User: The target is dephospho-CoA kinase from Clostridia.

Target sequence: MIVLGLTGGIASGKSTVSQMLKEKGFPIIDADMIAREILKIGEVAFNRVIESFGIQILNPEGEIDRKRLREIVFNDNEKLKTLNEITHPEILKRINEKIKIYDTKGYRLCVVDAALLIETGFYKNVDFVLLVYCDRETQLNRLMNRDGLTYEQAIRMINSQMDFEEKKKYADYIIDNSKDLENTKKQLDYIINSILSMEEMNE

Starting nanobody, numbered sequentially: DVQLVESGGGVVQPGGSLRLSCVASGYTGSIRSAGWYRQAPGKEREKVAHILSSGVATYADSAKGRFTISRDESKNTVYLQMNSLRPEDTAAYYCRATFLGSPNIYWGQGTLVTVSS

Computed backbone of the complex, before any changes:
């Protein structure tokens, strides 16, 4: 089974491409949803995060307050490193379990959908990296018009991420999502057909 | 350019063992994923084993408990240890790999495994 990593920058339209892949019948492993799931009560990472960060990160229901946890690690790189060392192994374990399940079910391709696929090093655990791109003007327009951000807020968000040229070094395939939906779908169809056809031996 | 070269095939009796090797050459990146496929005469090619750079391995039901895929990153080599071989394991065995920084899937030329008494 082919494991396709899907990633993209802020407002690139990664979710649009993820939905197109789902409509093609490919299973989607949502790494961002897994990152939330592994911090639920009863999980290994839940207990280890509490041991490292203390019970003050809990809400009244005894669940991890994600907003508070994000605020703590935003201002402290050592605490961010600690959180990642606790959570990344559990996220990867869950991703690999799902890969095994889908391989057993006979799927030809599955998708690992992760916003931070490159930054976390998770790209090393896929066969190919598909990077969803859009130009800066399109990013700004989406952030300002869709999300209600000011120009300055939108620019700060775009500049807070790894640069596209840096991400491009890790990508095997790139989809330009700066145009209409049909253009994006055409690029995706070409890429998927190319990947699936390469499993045949050439004469 | 990139080449995958299989070795370690041969003739063995039922219950015997073979170790297949696949050596990658002619590229600047690391193996990202690798696998072994086989094709018996008159049959479709089937997956035997697959391994990711993380070391996560998956196996066909016919291979589970008898075959082990492994990799040596320092030698750009992938192995298939085949134990408790049966006549139905008789096939041409093909190495398959993907590489970091390449959009291609690469195939070897194959090595023949014959299990007969």
């Amino acid at each position: 089974m082919i494991v396709l990593g899907l990633t993209g920058g802020i407002a690139s339209g990664k979710s649009t491409v993820s939905q197109m892949l789902k409509e093609k019948g490919f299973p989607i492993i949502d790494a961002d949803m897994i990152a939330r799931e592994i911090l639920k009560i009863g999980e290994v990472a839940f207990n280890r995060v509490i041991e490292s960060f203390g019970i003050q990160i809990l809400n009244p229901e005894g669940e991890i307050d994600r907003k508070r946890l994000r605020e703590i690690v935003f201002n402290d790189n050592e605490k961010l490193k600690t959180l990642n060392e606790i959570t990344h192994p559990e996220i990867l374990k869950r991703i690999n379990e799902k890969i095994k399940i889908y391989d057993t079910k006979g799927y030809r391709l599955c998708v690992v959908d992760a916003a931070l696929l490159i930054e976390t090093g998770f790209y090393k655990n896929v066969d190919f990296v598909l990077l969803v791109y859009c130009d800066r003007e399109t990013q700004l327009n989406r952030l300002m018009n869709r999300d209600g951000l000011t120009y300055e807020q939108a620019i700060r968000m775009i500049n807070s991420q790894m640069d596209f040229e840096e991400k491009k070094k890790y990508a095997d395939y790139i989809i330009d999502n700066s145009k209409d939906l049909e253009n994006t779908k055409k690029q995706l169809d070409y890429i998927i057909n190319s990947i699936l056809s390469m499993e045949e031996m050439n004469e | 350019d990139v080449q995958l070269v299989e070795s370690g095939g041969g003739v063995v009796q039922p219950g015997g063992s073979l170790r297949l090797s696949c050596v990658a050459s002619g590229y600047t990146g690391s193996i990202r994923s690798a696998g072994w496929y086989r094709q018996a005469p008159g049959k479709e090619r089937e997956k035997v084993a697959h391994i990711l750079s993380s070391g996560v391995a998956t196996y066909a039901d016919s291979a589970k408990g008898r075959f082990t895929i492994s990799r040596d990153e320092s030698k750009n080599t992938v192995y298939l240890q085949m134990n408790s071989l049966r006549p139905e394991d008789t096939a041409a065995y093909y190495c398959r790999a993907t590489f970091l920084g390449s959009p291609n899937i690469y195939w070897g030329q194959g090595t023949l495994v014959t299990v007969s008494s």

All structures and binding effects here are computed predictions, not measurements.

The first step is S to G at position 102 in the binder's CDR3, where serine grazes target F128 and D172. Does this enhance binding?

Reply: No, it reduces predicted binding, and no reliable pose emerges. Such faint contacts explain little, though glycine may make the loop too flexible.

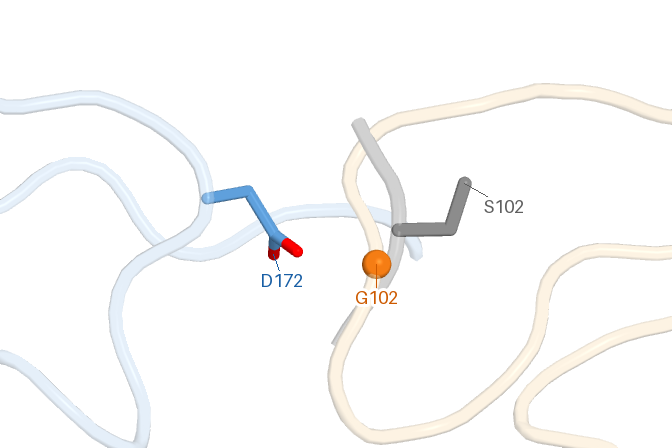
S to G at position 102 near target D172, with old side chains gray, new ones orange and target residues blue. Only one of the repeated predictions is pictured each time, with dashes for its possible hydrogen bonds; the description keeps to bonds found in a majority of the models.

User: CDR3's T98 rests against target F128. After T to Y at position 98, does the binder bind more or less avidly?

Reply: Less avidly, the prediction suggests. The pose is uncertain, but tyrosine may be too large for this spot.

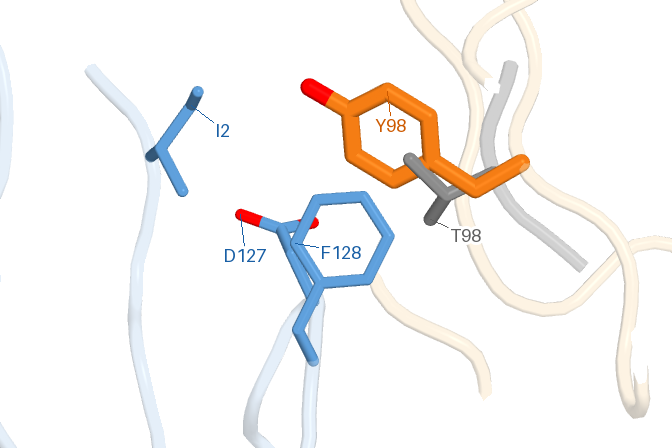
T to Y at position 98, with target I2, D127 and F128.

User: CDR2's L52 lies against target N125. Could L to I at position 52 give a tighter hold?

Reply: No, a much looser predicted hold, with no dependable pose. Isoleucine is equally hydrophobic but branches nearer the backbone, so shape probably matters.

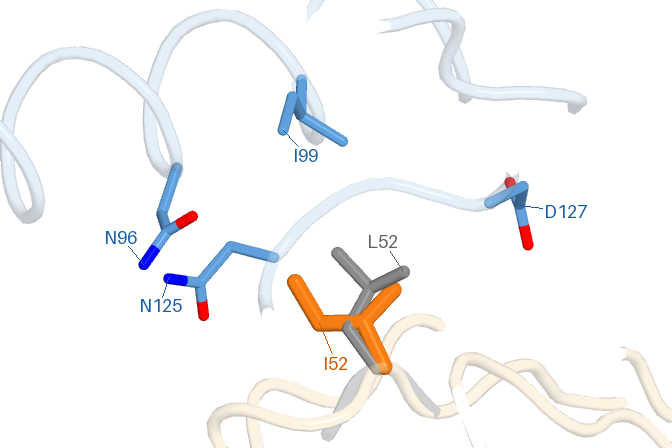
L to I at position 52, overlaid on the baseline pose, with target N96, I99, N125 and D127.

User: CDR1's R32 touches target V126 and D127, hydrogen-bonds to D127's backbone and forms a salt bridge with D172. Judge R to F at position 32: does binding drop?

Reply: Yes, predicted binding drops sharply, and the pose is unresolved. Phenylalanine offers neither the charge nor the hydrogen-bond donors this acidic patch seems to need.

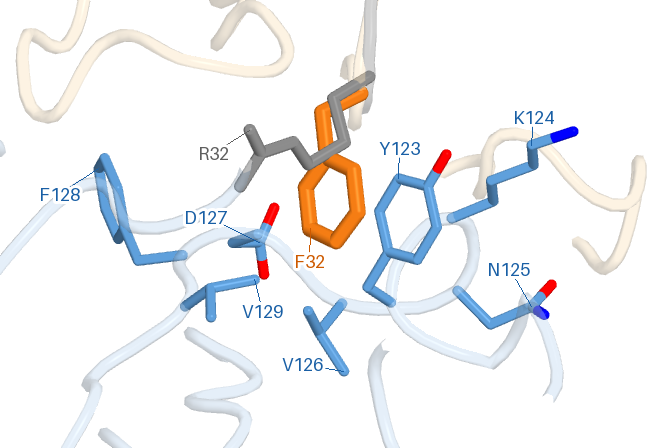
R to F at position 32, overlaid on the baseline pose, with target Y123 through V129.

User: CDR2's S54 hydrogen-bonds to target N125. Were the binder to carry S to A at position 54, how would it fare?

Reply: Likely on par with the baseline, which stays. Alanine only brushes N125, and binder P103 and N104 lose their packing against target Y173 and M198. The serine's hydrogen bond appears dispensable.

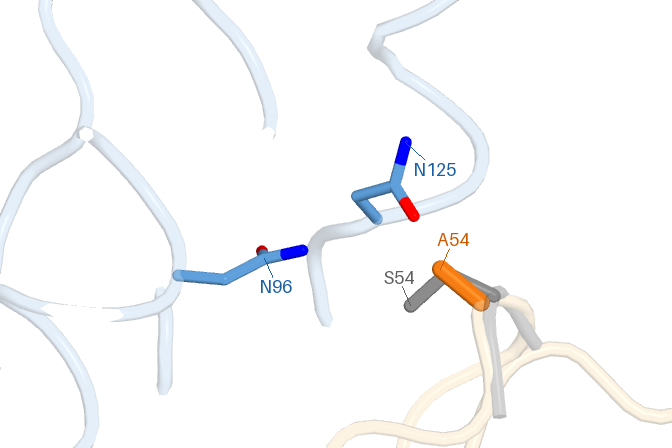
S to A at position 54, with target N96 and N125.

User: CDR1's S33 hydrogen-bonds to target D127. Does S to L at position 33 enhance binding?

Reply: No, it reduces modelled binding and leaves no trustworthy pose. Leucine probably crowds the aspartate while offering it no polar partner.

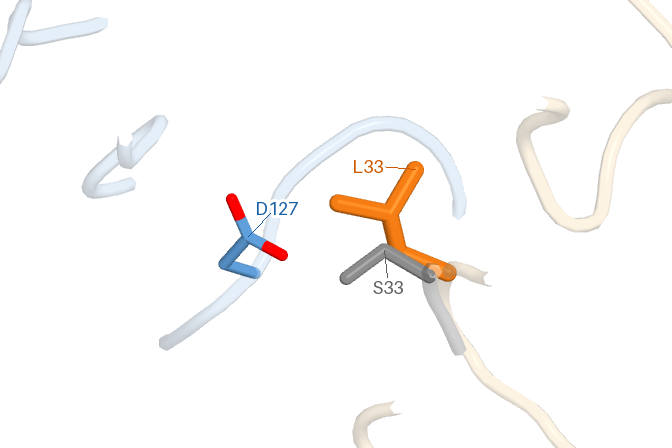
S to L at position 33, with target D127.

User: CDR2's S53 hydrogen-bonds to the backbone of target K124. After S to G at position 53, is binding more or less avid?

Reply: More avid, by prediction, so this becomes the baseline. G53 bonds to K124 backbone to backbone, and binder L52 gains contact with target V3, though binder T58 loses its hydrogen bond to target D103. Glycine may let the loop settle closer.

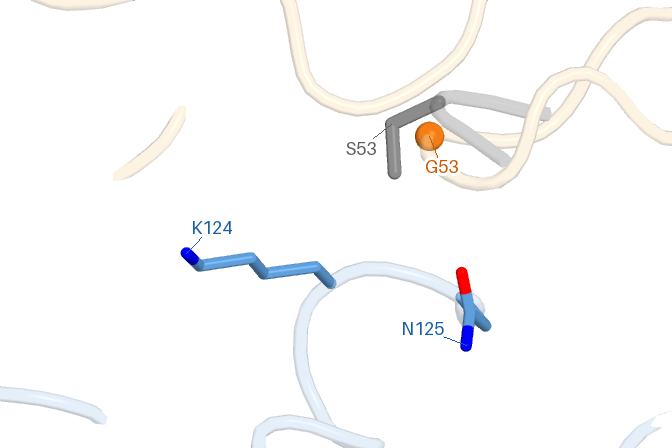
S to G at position 53, with target K124 and N125.

User: Binder R32 still engages target D127 and D172. Could R to G at position 32 give a tighter hold?

Reply: No, the computed hold is far looser, with no convincing pose. As with phenylalanine, losing arginine's salt bridge and hydrogen bond is the likely cost.

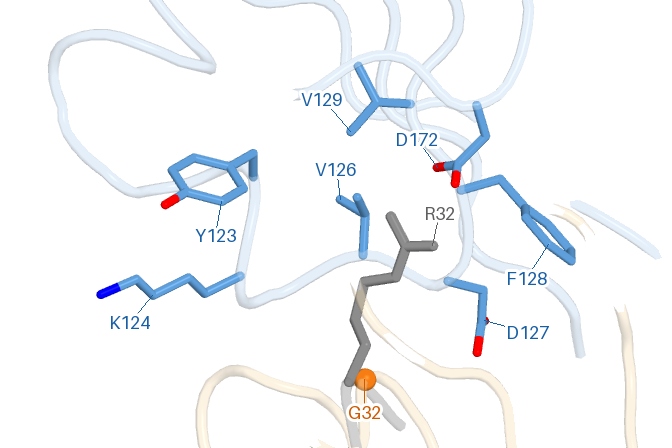
R to G at position 32, overlaid on the baseline pose, with target residues including D127 and D172.

User: Judge T to L at position 98, where the binder's threonine meets target F128: does binding drop?

Reply: Yes, it is predicted to drop. Leucine touches both D127 and F128, while binder L52 loses target V126. Taken with tyrosine, this suggests that extra bulk beside D127 fits poorly.

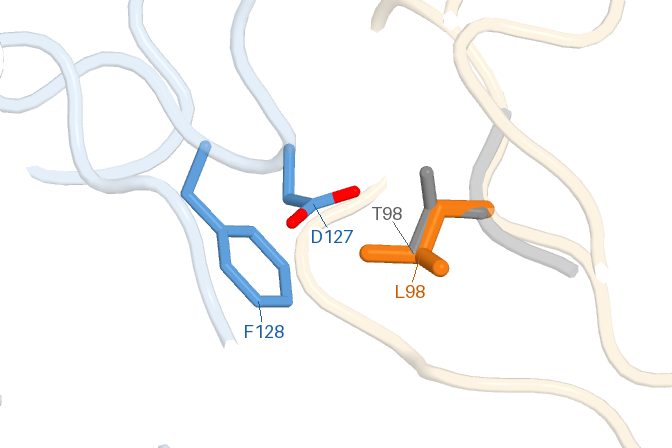
T to L at position 98, with target D127 and F128.

User: CDR2's V56 sits against target N96. How would the binder fare with V to F at position 56?

Reply: Likely far better than the baseline, which it replaces. The ring reaches I99 as well as N96, plausibly burying more hydrophobic surface on that target helix. Binder framework residue R45 gains packing and a backbone hydrogen bond with target N202, while binder T58 leaves target K100.

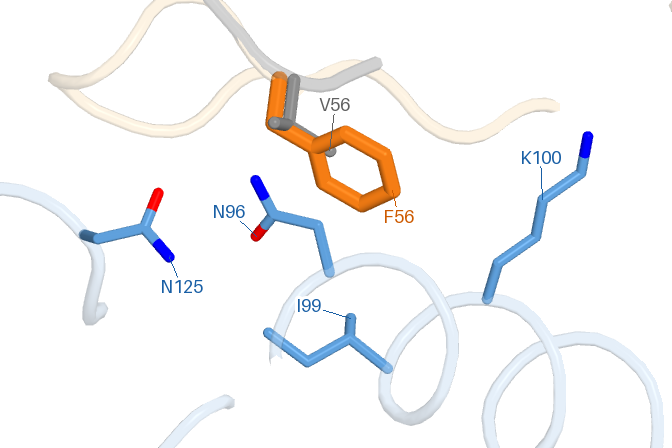
V to F at position 56, with target N96, I99, K100 and N125.

User: Binder L52 now touches target V3, N125 and V126. Does L to I at position 52 enhance binding in this setting?

Reply: No, it greatly reduces predicted binding. Isoleucine keeps only N125. Despite some new packing elsewhere, binder S54 loses its bond to N125, and R45 loses N202. Leucine's shape seems necessary to reach the two valines.

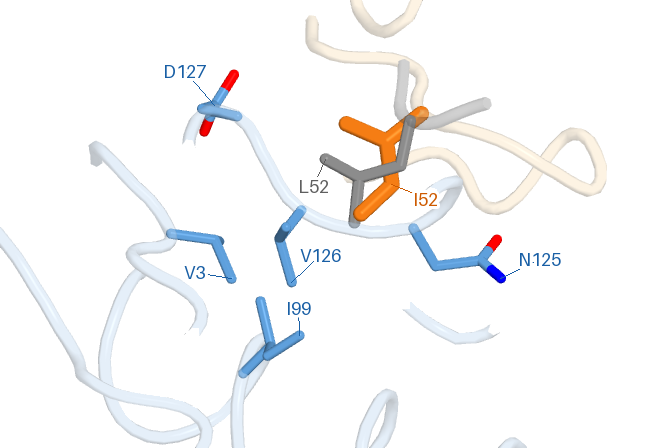
L to I at position 52, with target V3, I99, N125, V126 and D127.

User: Binder S54 touches and hydrogen-bonds to target N125. After S to Q at position 54, is binding more or less avid?

Reply: Less avid, it seems from the modelling. Glutamine touches target L92 and N125 without that bond, and binder R45 loses N202. Since alanine is tolerated, size is the likelier problem.

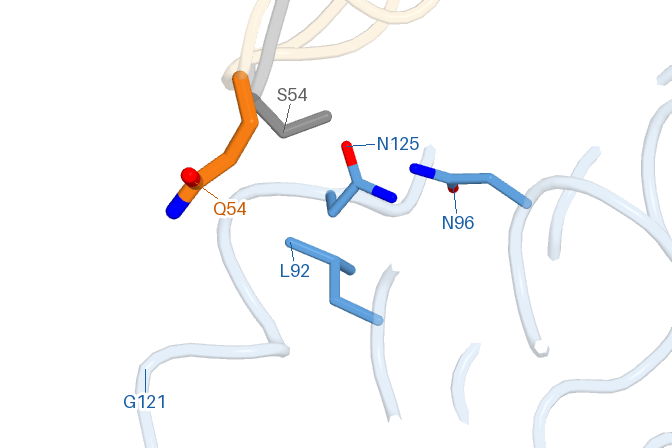
S to Q at position 54, with target L92, N96, G121 and N125.

User: Binder S33 touches and hydrogen-bonds to target D127. Could S to H at position 33 tighten the hold?

Reply: No, a much looser hold is expected. Histidine keeps both contacts, and binder T98 gains a bond to D127. However, binder H50 loses its bond to D127, R32 its packing there, and L52 its contact with V3. Like leucine, the ring probably crowds its neighbors.

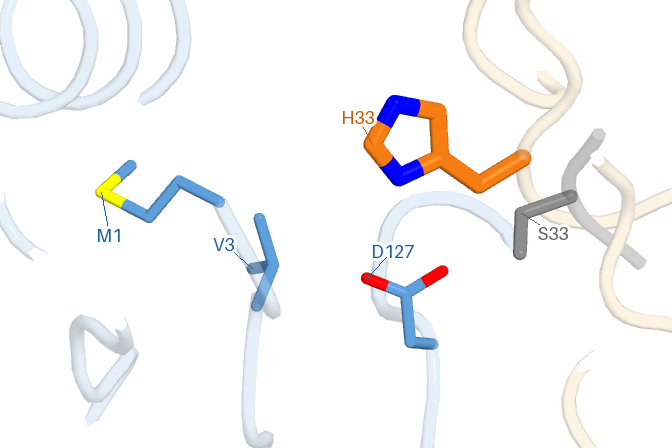
S to H at position 33, with target M1, V3 and D127.

User: With F56 in place, binder R32 retains its contacts with target D127 and D172. Judge R to G at position 32 here: does binding drop?

Reply: Yes, it falls steeply in the prediction, again without a reliable pose. F56 apparently cannot compensate for the missing arginine.

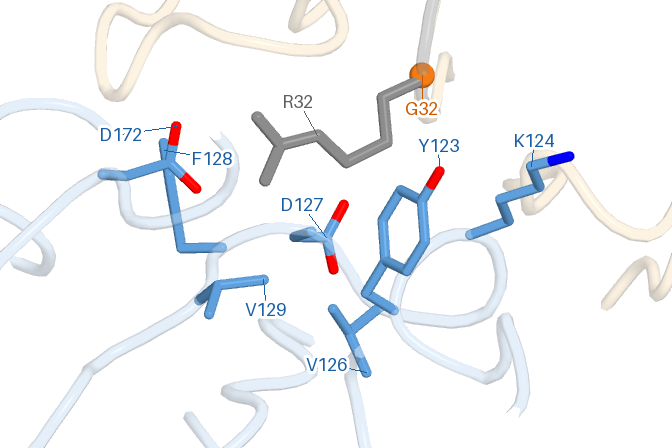
R to G at position 32, overlaid on the baseline pose, with target residues including V126, D127 and D172.

User: Binder F56 lies against target N96 and I99. How would F to N at position 56 fare?

Reply: Likely worse than the baseline. Asparagine touches and hydrogen-bonds to N96 but misses I99, and binder L52 loses V3. Like valine, it seems too short to cover the patch as the ring does.

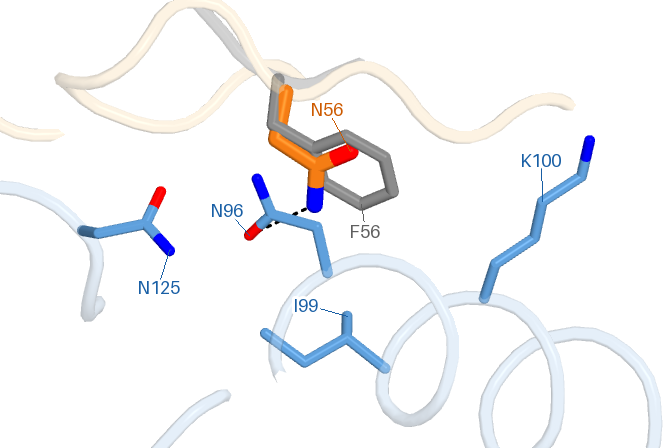
F to N at position 56, with target N96, I99, K100 and N125.

User: CDR3's R96 forms a salt bridge with target E199. Does R to T at position 96 enhance binding?

Reply: Yes, it enhances predicted binding and is kept. Threonine makes no lasting target contact, and binder R45 loses its bond to N202. However, binder framework residue W107 gains a hydrogen bond to target M198's backbone and packs against M201. The shorter side chain may let the target's C-terminal end settle against the framework.

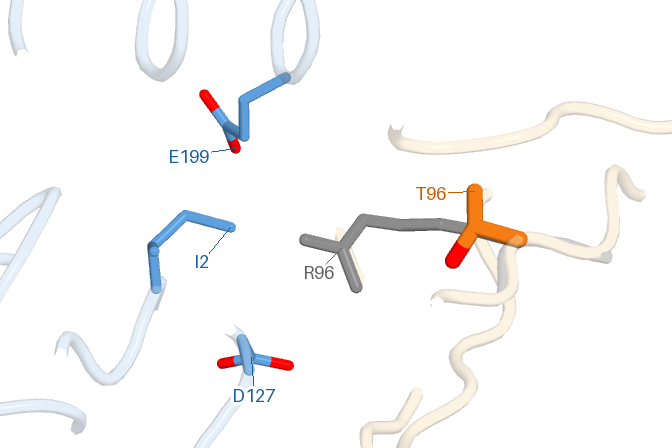
R to T at position 96, with target I2, D127 and E199.

User: Which design is best overall?

Reply: The one with three substitutions: S to G at position 53, V to F at position 56 and R to T at position 96. It is predicted to bind far better than the start, with a confidently modelled interface.

Final sequence: DVQLVESGGGVVQPGGSLRLSCVASGYTGSIRSAGWYRQAPGKEREKVAHILGSGFATYADSAKGRFTISRDESKNTVYLQMNSLRPEDTAAYYCTATFLGSPNIYWGQGTLVTVSS

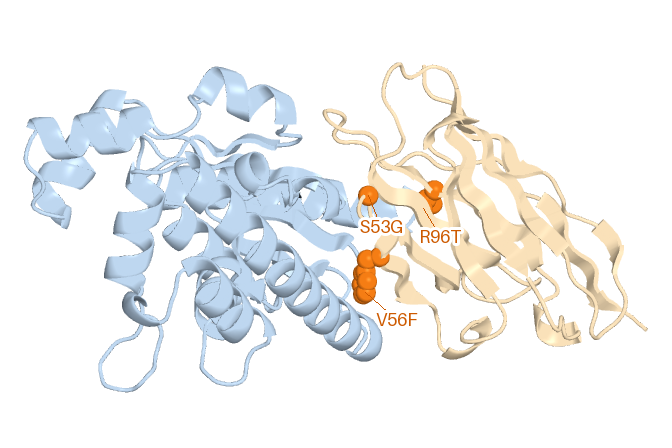
The final complex, with the target pale blue, the binder pale orange and substituted side chains as orange spheres.

User: What does this target want from a binder?

Reply: At the target's acidic D127 and D172, the predictions favor arginine at binder position 32 and a small polar serine at 33, alongside H50. In CDR2, they favor leucine at 52 against target V3 and V126, glycine at 53 beside K124's backbone, a small residue at 54, and phenylalanine at 56 reaching I99.

In CDR3, they favor serine over glycine at 102, and threonine at both 96 and 98. Binder L100, I105 and W107 add hydrophobic contacts with target Y123, F128 and M201 respectively, though no step tests them.

They argue against replacing R32, putting isoleucine at 52, or adding bulk at 33, 54 or 98. A polar contact does not guarantee a predicted gain: the new hydrogen bond from asparagine at 56 fails to replace the ring, and the design improves without the salt bridge at 96.